Client: The target is ribonuclease H from Zymomonas mobilis: MPDSSTQDKIVMIATDGACKGNPGFGGWGALLRYQGHEKAISGSENPTTNNRMELQAVIEALSCLKKPCQIELSTDSKYVMDGLTRWIHGWQKNGWLTAAKKPVKNADLWKQLLALTRQHDIAWKWVKGHAGHPDNERADQLASDAAIALMQQEKA

The starting design is an 83-residue minibinder: QTVESVLKYFNKKMDKAIKSGSRELILRTFKGFLIKMEEFIDGEASDDEIIAFYKVKDKFIALLKEALGFETDDAVMEATELL

Folding the sequences together gives this model.
């Protein structure tokens, strides 16, 4: 049975976003694991929102892959999970409009993310926040630290 | 205005709309629900709030399929978008 060798070929990704205020100082973080190797990435932005940072974390994690991969990606954002699995199909059909006939919020990031998802074979996993998922807790810390660092840097 | 109060309001309103038998009232009630849900999500609703809205959304889609004869979830959404 080749199950363990198949799992060894999967890139494991955990992502998280953080924001101090809404809008406010934001950070994103991702942890990538493949065949015993780890890579941690993070970044920051001001002003932004938590939902934008959650999207950015996934975009940046996928963007760092140089070739098509098999991926298991964990996020604790229901916003990201539901967008990818429930909403995006309708947005593509209706021209990226909400039920109120307004432009979909964060459509710029959703479009970038959609393009990246087409390059890989991704299994999306929603994890409940603060429920003892070590990789997502590490991604959360990366995001929070990046937001705090930017906030401290911009104070004069 | 809490998510719980909004969901209670729309559950009651949808029940009344279905009992009325009015296709237009049923669809308008669902559209109003979707607009309110989107307002909360755009306002950075928590994961628990999003989950609560989706449970009711799925319930309403099933109710509309049964009451109005839609075969698919997409048909419900398309009819609602035409309003």
């Amino acid at each position: 049975m080749p199950d363990s060798s198949t799992q060894d070929k999967i890139v494991m990704i955990a992502t998280d976003g953080a924001c101090k205020g809404n809008p406010g100082f934001g950070g994103w973080g991702a942890l990538l694991r493949y065949q015993g190797h780890e890579k941690a990435i993070s970044g920051s932005e001001n002003p932004t929102t938590n939902n934008r940072m959650e999207l950015q974390a996934v975009i940046e994690a996928l963007s760092c892959l140089k070739k098509p991969c098999q991926i298991e990606l964990s996020t604790d954002s229901k916003y990201v999970m539901d967008g990818l699995t429930r909403w995006i199909h309708g947005w593509q059909k209706n021209g990226w409009l909400t039920a109120a006939k307004k432009p979909v919020k964060n459509a710029d990031l959703w479009k970038q993310l959609l393009a990246l998802t087409r390059q890989h074979d991704i299994a999306w996993k929603w994890v409940k926040g603060h429920a003892g998922h070590p990789d997502n807790e590490r991604a959360d810390q990366l995001a929070s630290d990046a937001a705090i660092a930017l906030m401290q840097q911009e104070k004069a | 205005q809490t998510v719980e109060s909004v969901l209670k309001y729309f559950n009651k309103k949808m029940d009344k709309a279905i009992k009325s038998g009015s296709r237009e009232l049923i669809l308008r009630t669902f559209k109003g629900f979707l607009i309110k849900m989107e307002e909360f999500i755009d306002g950075e609703a928590s994961d628990d709030e999003i989950i609560a809205f989706y449970k009711v959304k799925d319930k309403f889609i099933a109710l509309l399929k049964e009451a109005l004869g839609f075969e698919t979830d997409d048909a419900v959404m398309e009819a609602t978008e035409l309003l």

How does it sit on the target?

Consultant: Every structure and binding effect here is computed rather than measured. In binder helix 2, Leu34, Ile35 and Glu38 meet the target loop spanning Thr98 to Ala100, while Ile41 rests on target Tyr79 and Trp87. Binder Glu44 reaches from a loop toward target Asn51. Helix 3 lies along target Lys78, Arg86 and Trp87, and helix 4 touches target Lys93 and Lys101. This design is our first template, the running best on which each swap is made.

Client: The first trial swaps binder Glu44 to Gly. What happens?

Consultant: It ranks lower. The glutamate hydrogen-bonds to target Thr49 and Asn51 and to the backbone of Asn50 and Asn51. Glycine has no side chain to do this, and the variant has no reliable predicted placement.

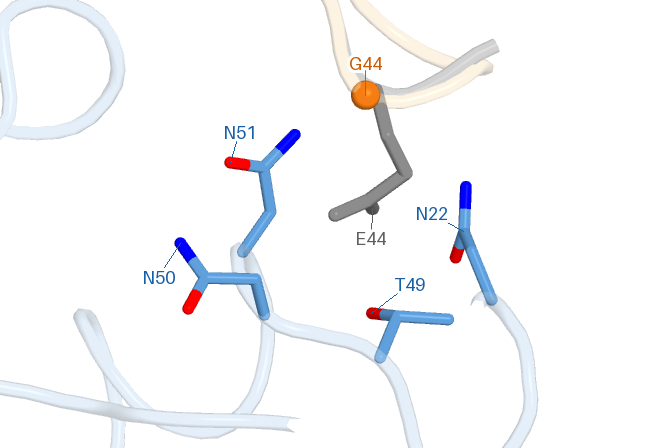
Binder Glu44 to Gly, with the old side chain in gray, the new residue in orange, and target Asn22, Thr49, Asn50 and Asn51 in blue. Only one of the repeated predictions is pictured each time, with dashes for its possible hydrogen bonds; the text follows the consensus of the predictions, so the two can differ.

Client: What about binder Asp58 to Tyr, in helix 3?

Consultant: That is expected to be a much weaker binder. Aspartate forms a salt bridge with target Arg86, which neutral tyrosine cannot do. Lost charge or added bulk may be responsible, but the new arrangement is too uncertain to tell.

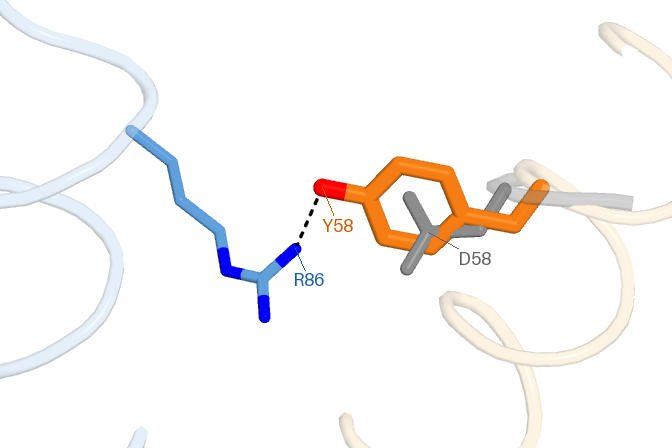
Binder Asp58 to Tyr, beside target Arg86.

Client: And binder Asp47 to Asn, in the same helix?

Consultant: It ranks higher and becomes the template. Asparagine keeps the contact with target Lys78 and the hydrogen bond to its backbone, and adds one to the backbone of target Asp76. An amide can donate a hydrogen bond where a carboxylate only accepts, which probably explains the gain.

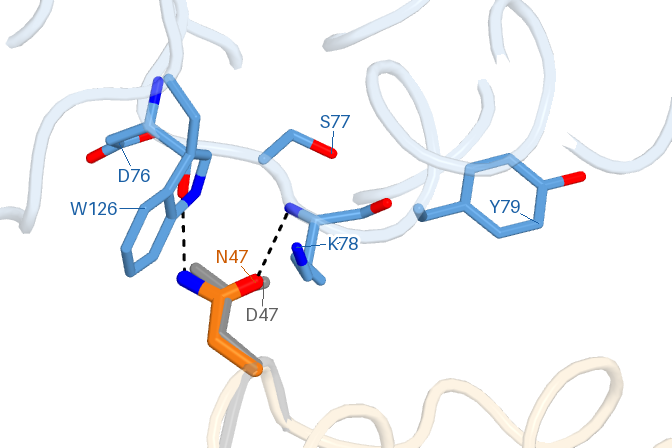
Binder Asp47 to Asn, near target Asp76, Ser77 and Lys78.

Client: How does binder Ile51 to Asp fare, a turn further along?

Consultant: It is inferior by the score. Isoleucine lies against target Lys78. Aspartate still touches that lysine and gains a salt bridge with it, but also sits close to the negative target Asp82. Repulsion and lost nonpolar surface may outweigh the new pairing.

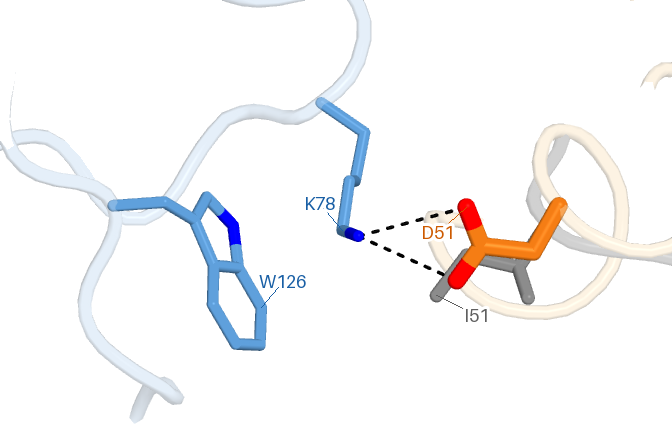
Binder Ile51 to Asp, with target Lys78 and Trp126.

Client: What does binder Glu38 to Phe do in helix 2?

Consultant: The design ranks far lower. Glutamate fits against target Thr98 and Ala99 and hydrogen-bonds to the Ala99 backbone. With phenylalanine, no dependable binding arrangement emerges, perhaps because the ring is too large for the space.

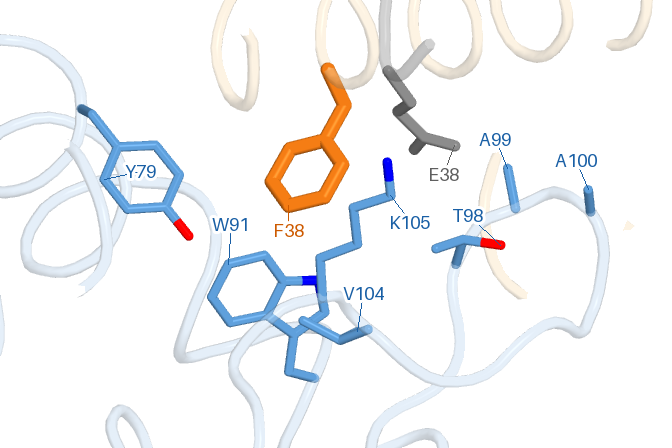
Binder Glu38 to Phe, among target Trp91, Thr98, Ala99 and Val104.

Client: Suppose binder Glu44 to Gly is repeated, now with Asn47 present?

Consultant: It is far inferior by the score. The glutamate's hydrogen bonds to target Thr49, Asn50 and Asn51 vanish, and glycine only grazes target Asn22 and Asn51. Binder Gly43 gains a backbone hydrogen bond to target Asn22, but binder Asp42 loses its own to target Lys105.

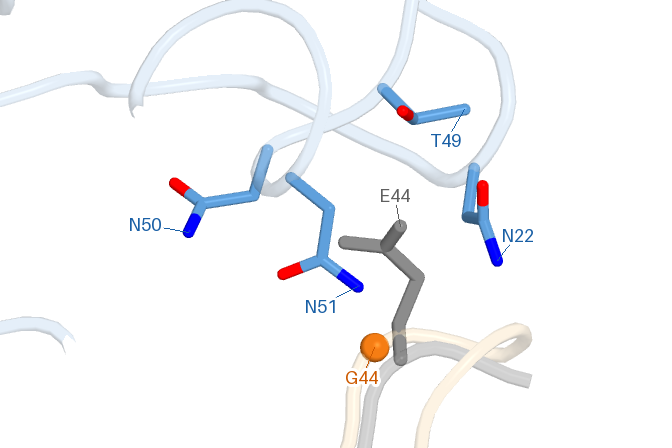
Binder Glu44 to Gly, facing target Asn22, Thr49, Asn50 and Asn51.

Client: In helix 4, what comes of binder Glu81 to Phe?

Consultant: This is expected to be a stronger binder, so Phe81 joins Asn47 in the template. The backbone hydrogen bond to target Lys101 remains, and the ring now settles against target Asn94, Leu97 and Lys101. It likely covers nonpolar surface that glutamate leaves unused.

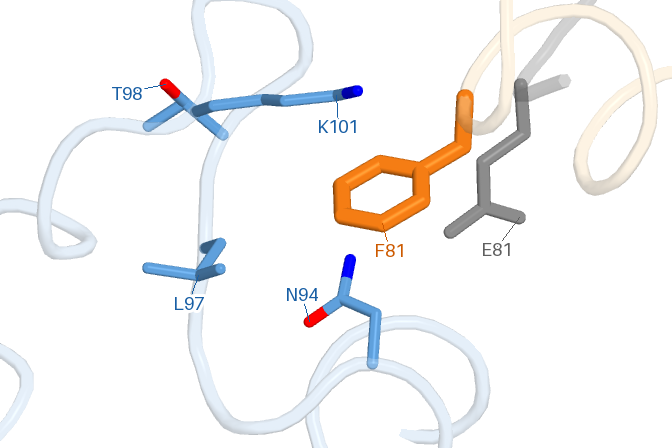
Binder Glu81 to Phe, with target Asn94, Leu97 and Lys101.

Client: And binder Asp74 to Ser, also in helix 4?

Consultant: That ranks far lower. In the template, aspartate hydrogen-bonds to target His89. Serine is shorter and uncharged, so it may fail to hold the histidine, although the variant's placement is too doubtful to confirm this.

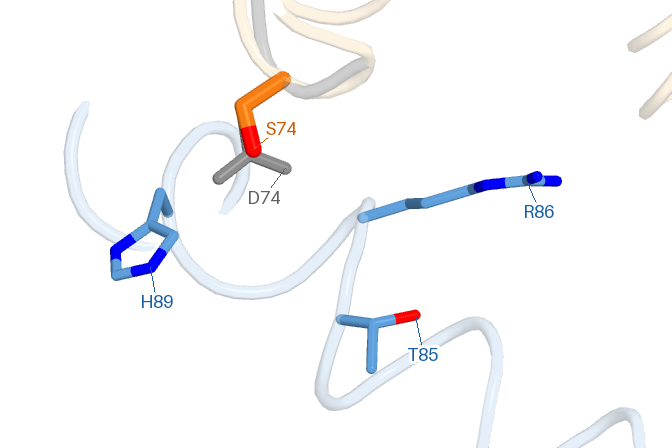
Binder Asp74 to Ser near target Thr85, Arg86 and His89, with the old binder laid onto the new pose.

Client: What follows from binder Asp42 to Tyr, in helix 2?

Consultant: A much weaker binder is expected. Aspartate touches target Lys105 and hydrogen-bonds to it through the binder backbone. Tyrosine instead meets target Trp87, Trp91 and Thr98, while binder Leu34 and Ile35 lose their hold on target Ala99 and Ala100, respectively. Accommodating the ring seems to pry the helix from that loop.

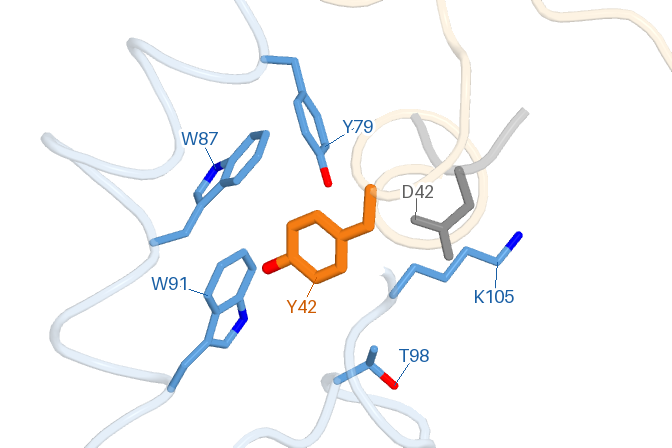
Binder Asp42 to Tyr, among target Trp87, Trp91, Thr98 and Lys105.

Client: How about binder Glu38 to Thr?

Consultant: It ranks about the same, and the template stays. Threonine just brushes target Thr98 and lacks the hydrogen bond to the target Ala99 backbone, suggesting that this bond is dispensable.

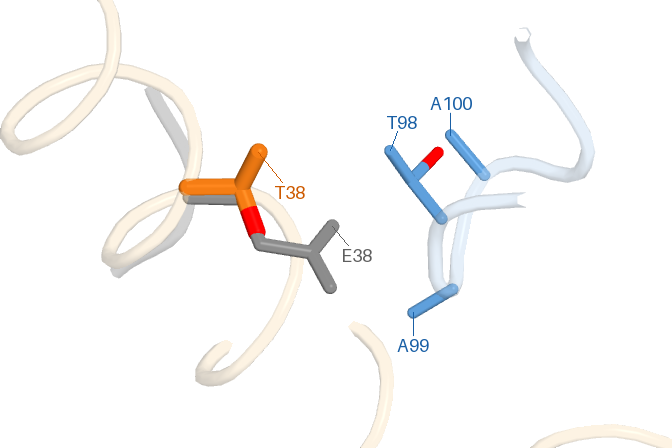
Binder Glu38 to Thr, beside target Thr98, Ala99 and Ala100.

Client: What if the swap is binder Phe81 to Gln?

Consultant: The variant is inferior by the score. Glutamine makes only faint contact with target Asn94 and Lys101 and leaves Leu97. New contacts elsewhere, including a salt bridge from binder Glu78 to target Lys93, apparently do not make up for the ring's packing.

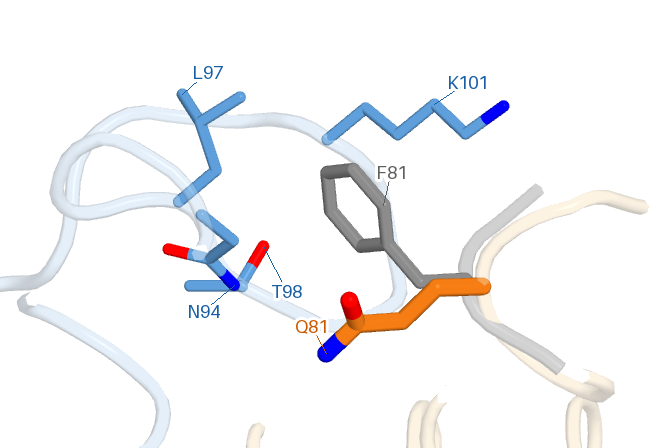
Binder Phe81 to Gln, near target Asn94, Leu97 and Lys101.

Client: Where does binder Glu38 to Trp land?

Consultant: It ranks far lower. Glutamate's fit against target Thr98 and Ala99 gives way to a complex that cannot be modelled with confidence. Since phenylalanine behaves alike and threonine is tolerated, bulk is the likely problem.

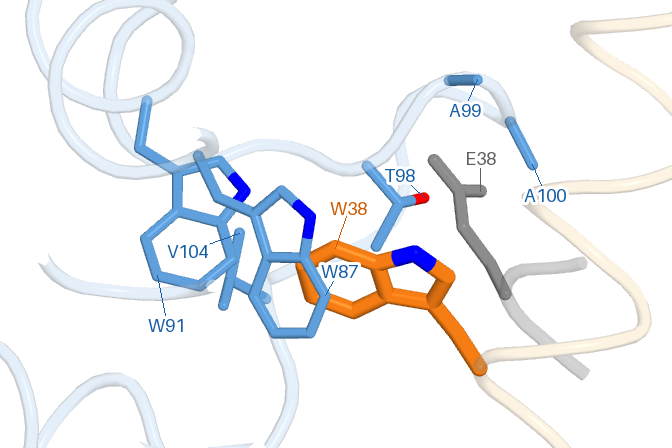
Binder Glu38 to Trp, among target Trp87, Trp91, Thr98 and Ala99.

Client: In helix 3, what is the effect of binder Tyr54 to Glu?

Consultant: It is expected to be a much stronger binder, and Glu54 enters the template. Like tyrosine, glutamate touches target Arg86 and Trp87 and hydrogen-bonds to Trp87. It adds a salt bridge with Arg86, though it lies near the like-charged target Asp82. Binder Ile50 now reaches Trp87 too, so either the charge or a closer fit could be helping.

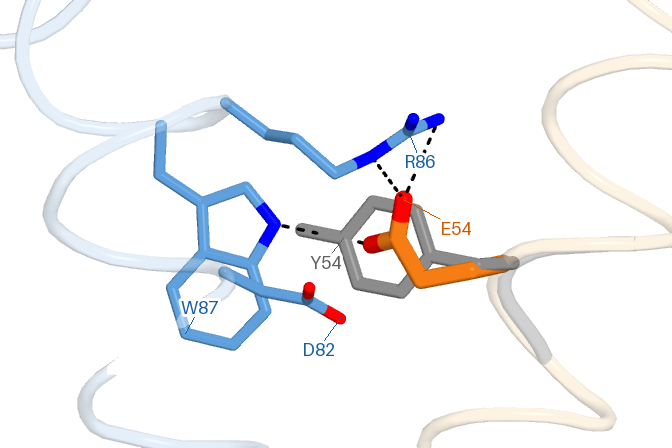
Binder Tyr54 to Glu, with target Asp82, Arg86 and Trp87.

Client: And binder Glu38 to Gln on that template?

Consultant: The two are about level by the score, so Glu38 stays. Glutamine keeps contact with target Thr98 but gives up Ala99 and its backbone hydrogen bond. Neither that bond nor the charge appears essential.

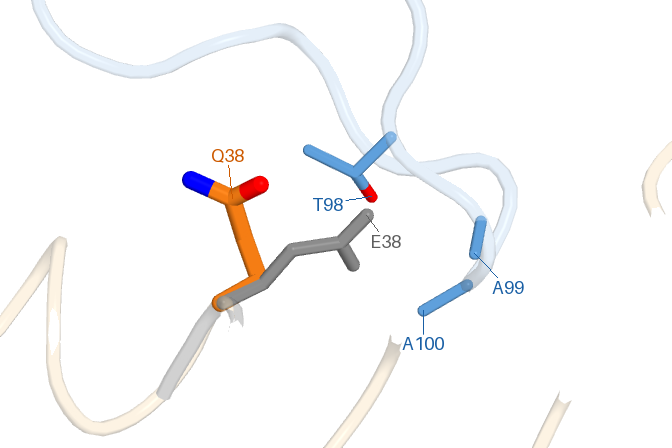
Binder Glu38 to Gln, beside target Thr98, Ala99 and Ala100.

Client: How does binder Phe81 to Met compare?

Consultant: Its rank is essentially unchanged, and the template keeps Phe81. Methionine retains the backbone hydrogen bond to target Lys101 but leans on target Thr98 and Ala99 in place of the ring's partners. A sizeable nonpolar side chain seems sufficient, aromatic or not.

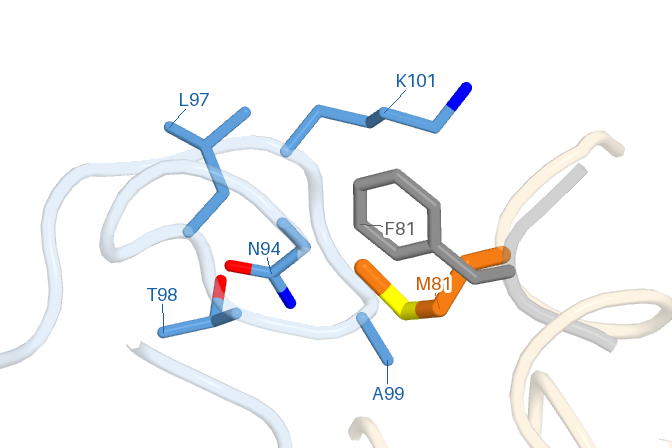
Binder Phe81 to Met, near target Leu97, Thr98, Ala99 and Lys101.

Client: What does binder Glu44 to Gly do with Phe81 and Glu54 in place?

Consultant: This time it ranks about the same, and Glu44 is retained. The glutamate's hydrogen bonds disappear again, and glycine hardly reaches target Asn22. However, the backbones of binder Ile41 and Gly43 now bond to target Asn51 and Asn22, respectively. These may compensate, or the rest of the interface may now bear the loss better; the contacts do not settle it.

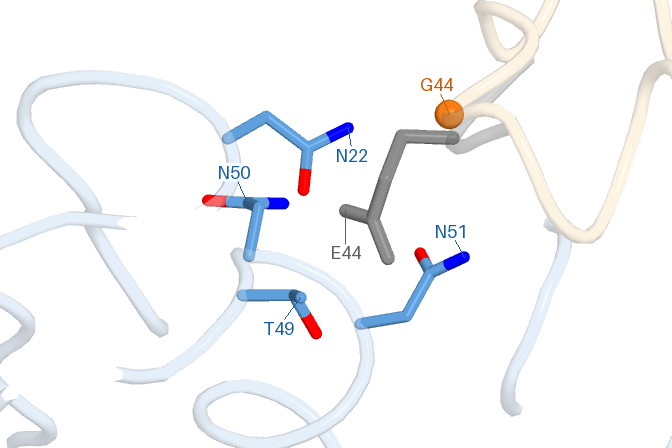
Binder Glu44 to Gly, with target Asn22, Thr49, Asn50 and Asn51.

Client: And a trial of binder Glu54 to Gln?

Consultant: Predicted binding is similar, leaving the template as it is. Glutamine loses the salt bridge with target Arg86 but still touches it, keeps the hydrogen bond to target Trp87, and avoids repelling target Asp82. The advantage over tyrosine may therefore owe more to a slimmer polar side chain than to charge.

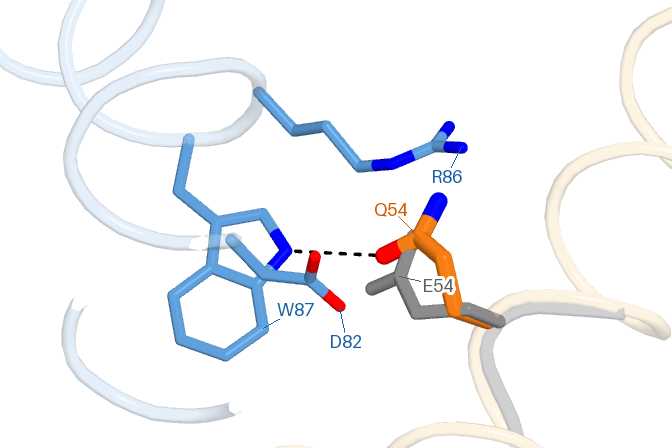
Binder Glu54 to Gln, beside target Asp82, Arg86 and Trp87.

Client: Which design is best overall?

Consultant: The one combining binder Asp47 to Asn, Glu81 to Phe and Tyr54 to Glu. It ranks far higher than the start, and its interface is predicted with confidence. Its sequence is: QTVESVLKYFNKKMDKAIKSGSRELILRTFKGFLIKMEEFIDGEASNDEIIAFEKVKDKFIALLKEALGFETDDAVMEATFLL

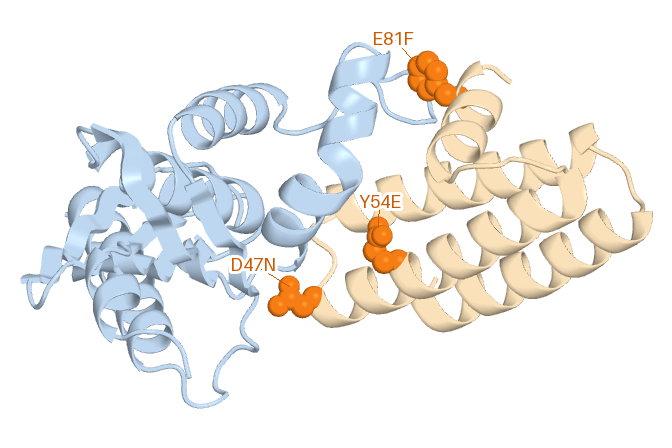
The whole final complex, with the target in pale blue, the binder in pale orange, and binder Asn47, Glu54 and Phe81 as orange spheres.

Client: So what does this target want from a binder?

Consultant: The predictions favor an amide at binder position 47 for the backbone of target Asp76 and Lys78, glutamate or glutamine at 54 for target Arg86 and Trp87, and phenylalanine or methionine at 81 for the target loop from Leu97 to Lys101. They also favor keeping binder Asp58 opposite target Arg86, and binder Asp74 opposite target His89. Binder Leu34, Ile35, Ile41 and Ile50 supply nonpolar contacts, though no trial varies them.

Binder position 38 accepts glutamate, glutamine or threonine. Glutamate is the safer choice at 44, since glycine is tolerated only in the final template. The swaps to avoid, by these predictions, put aromatic rings at binder positions 38, 42 or 58, or trade Ile51 for an acid beside target Asp82.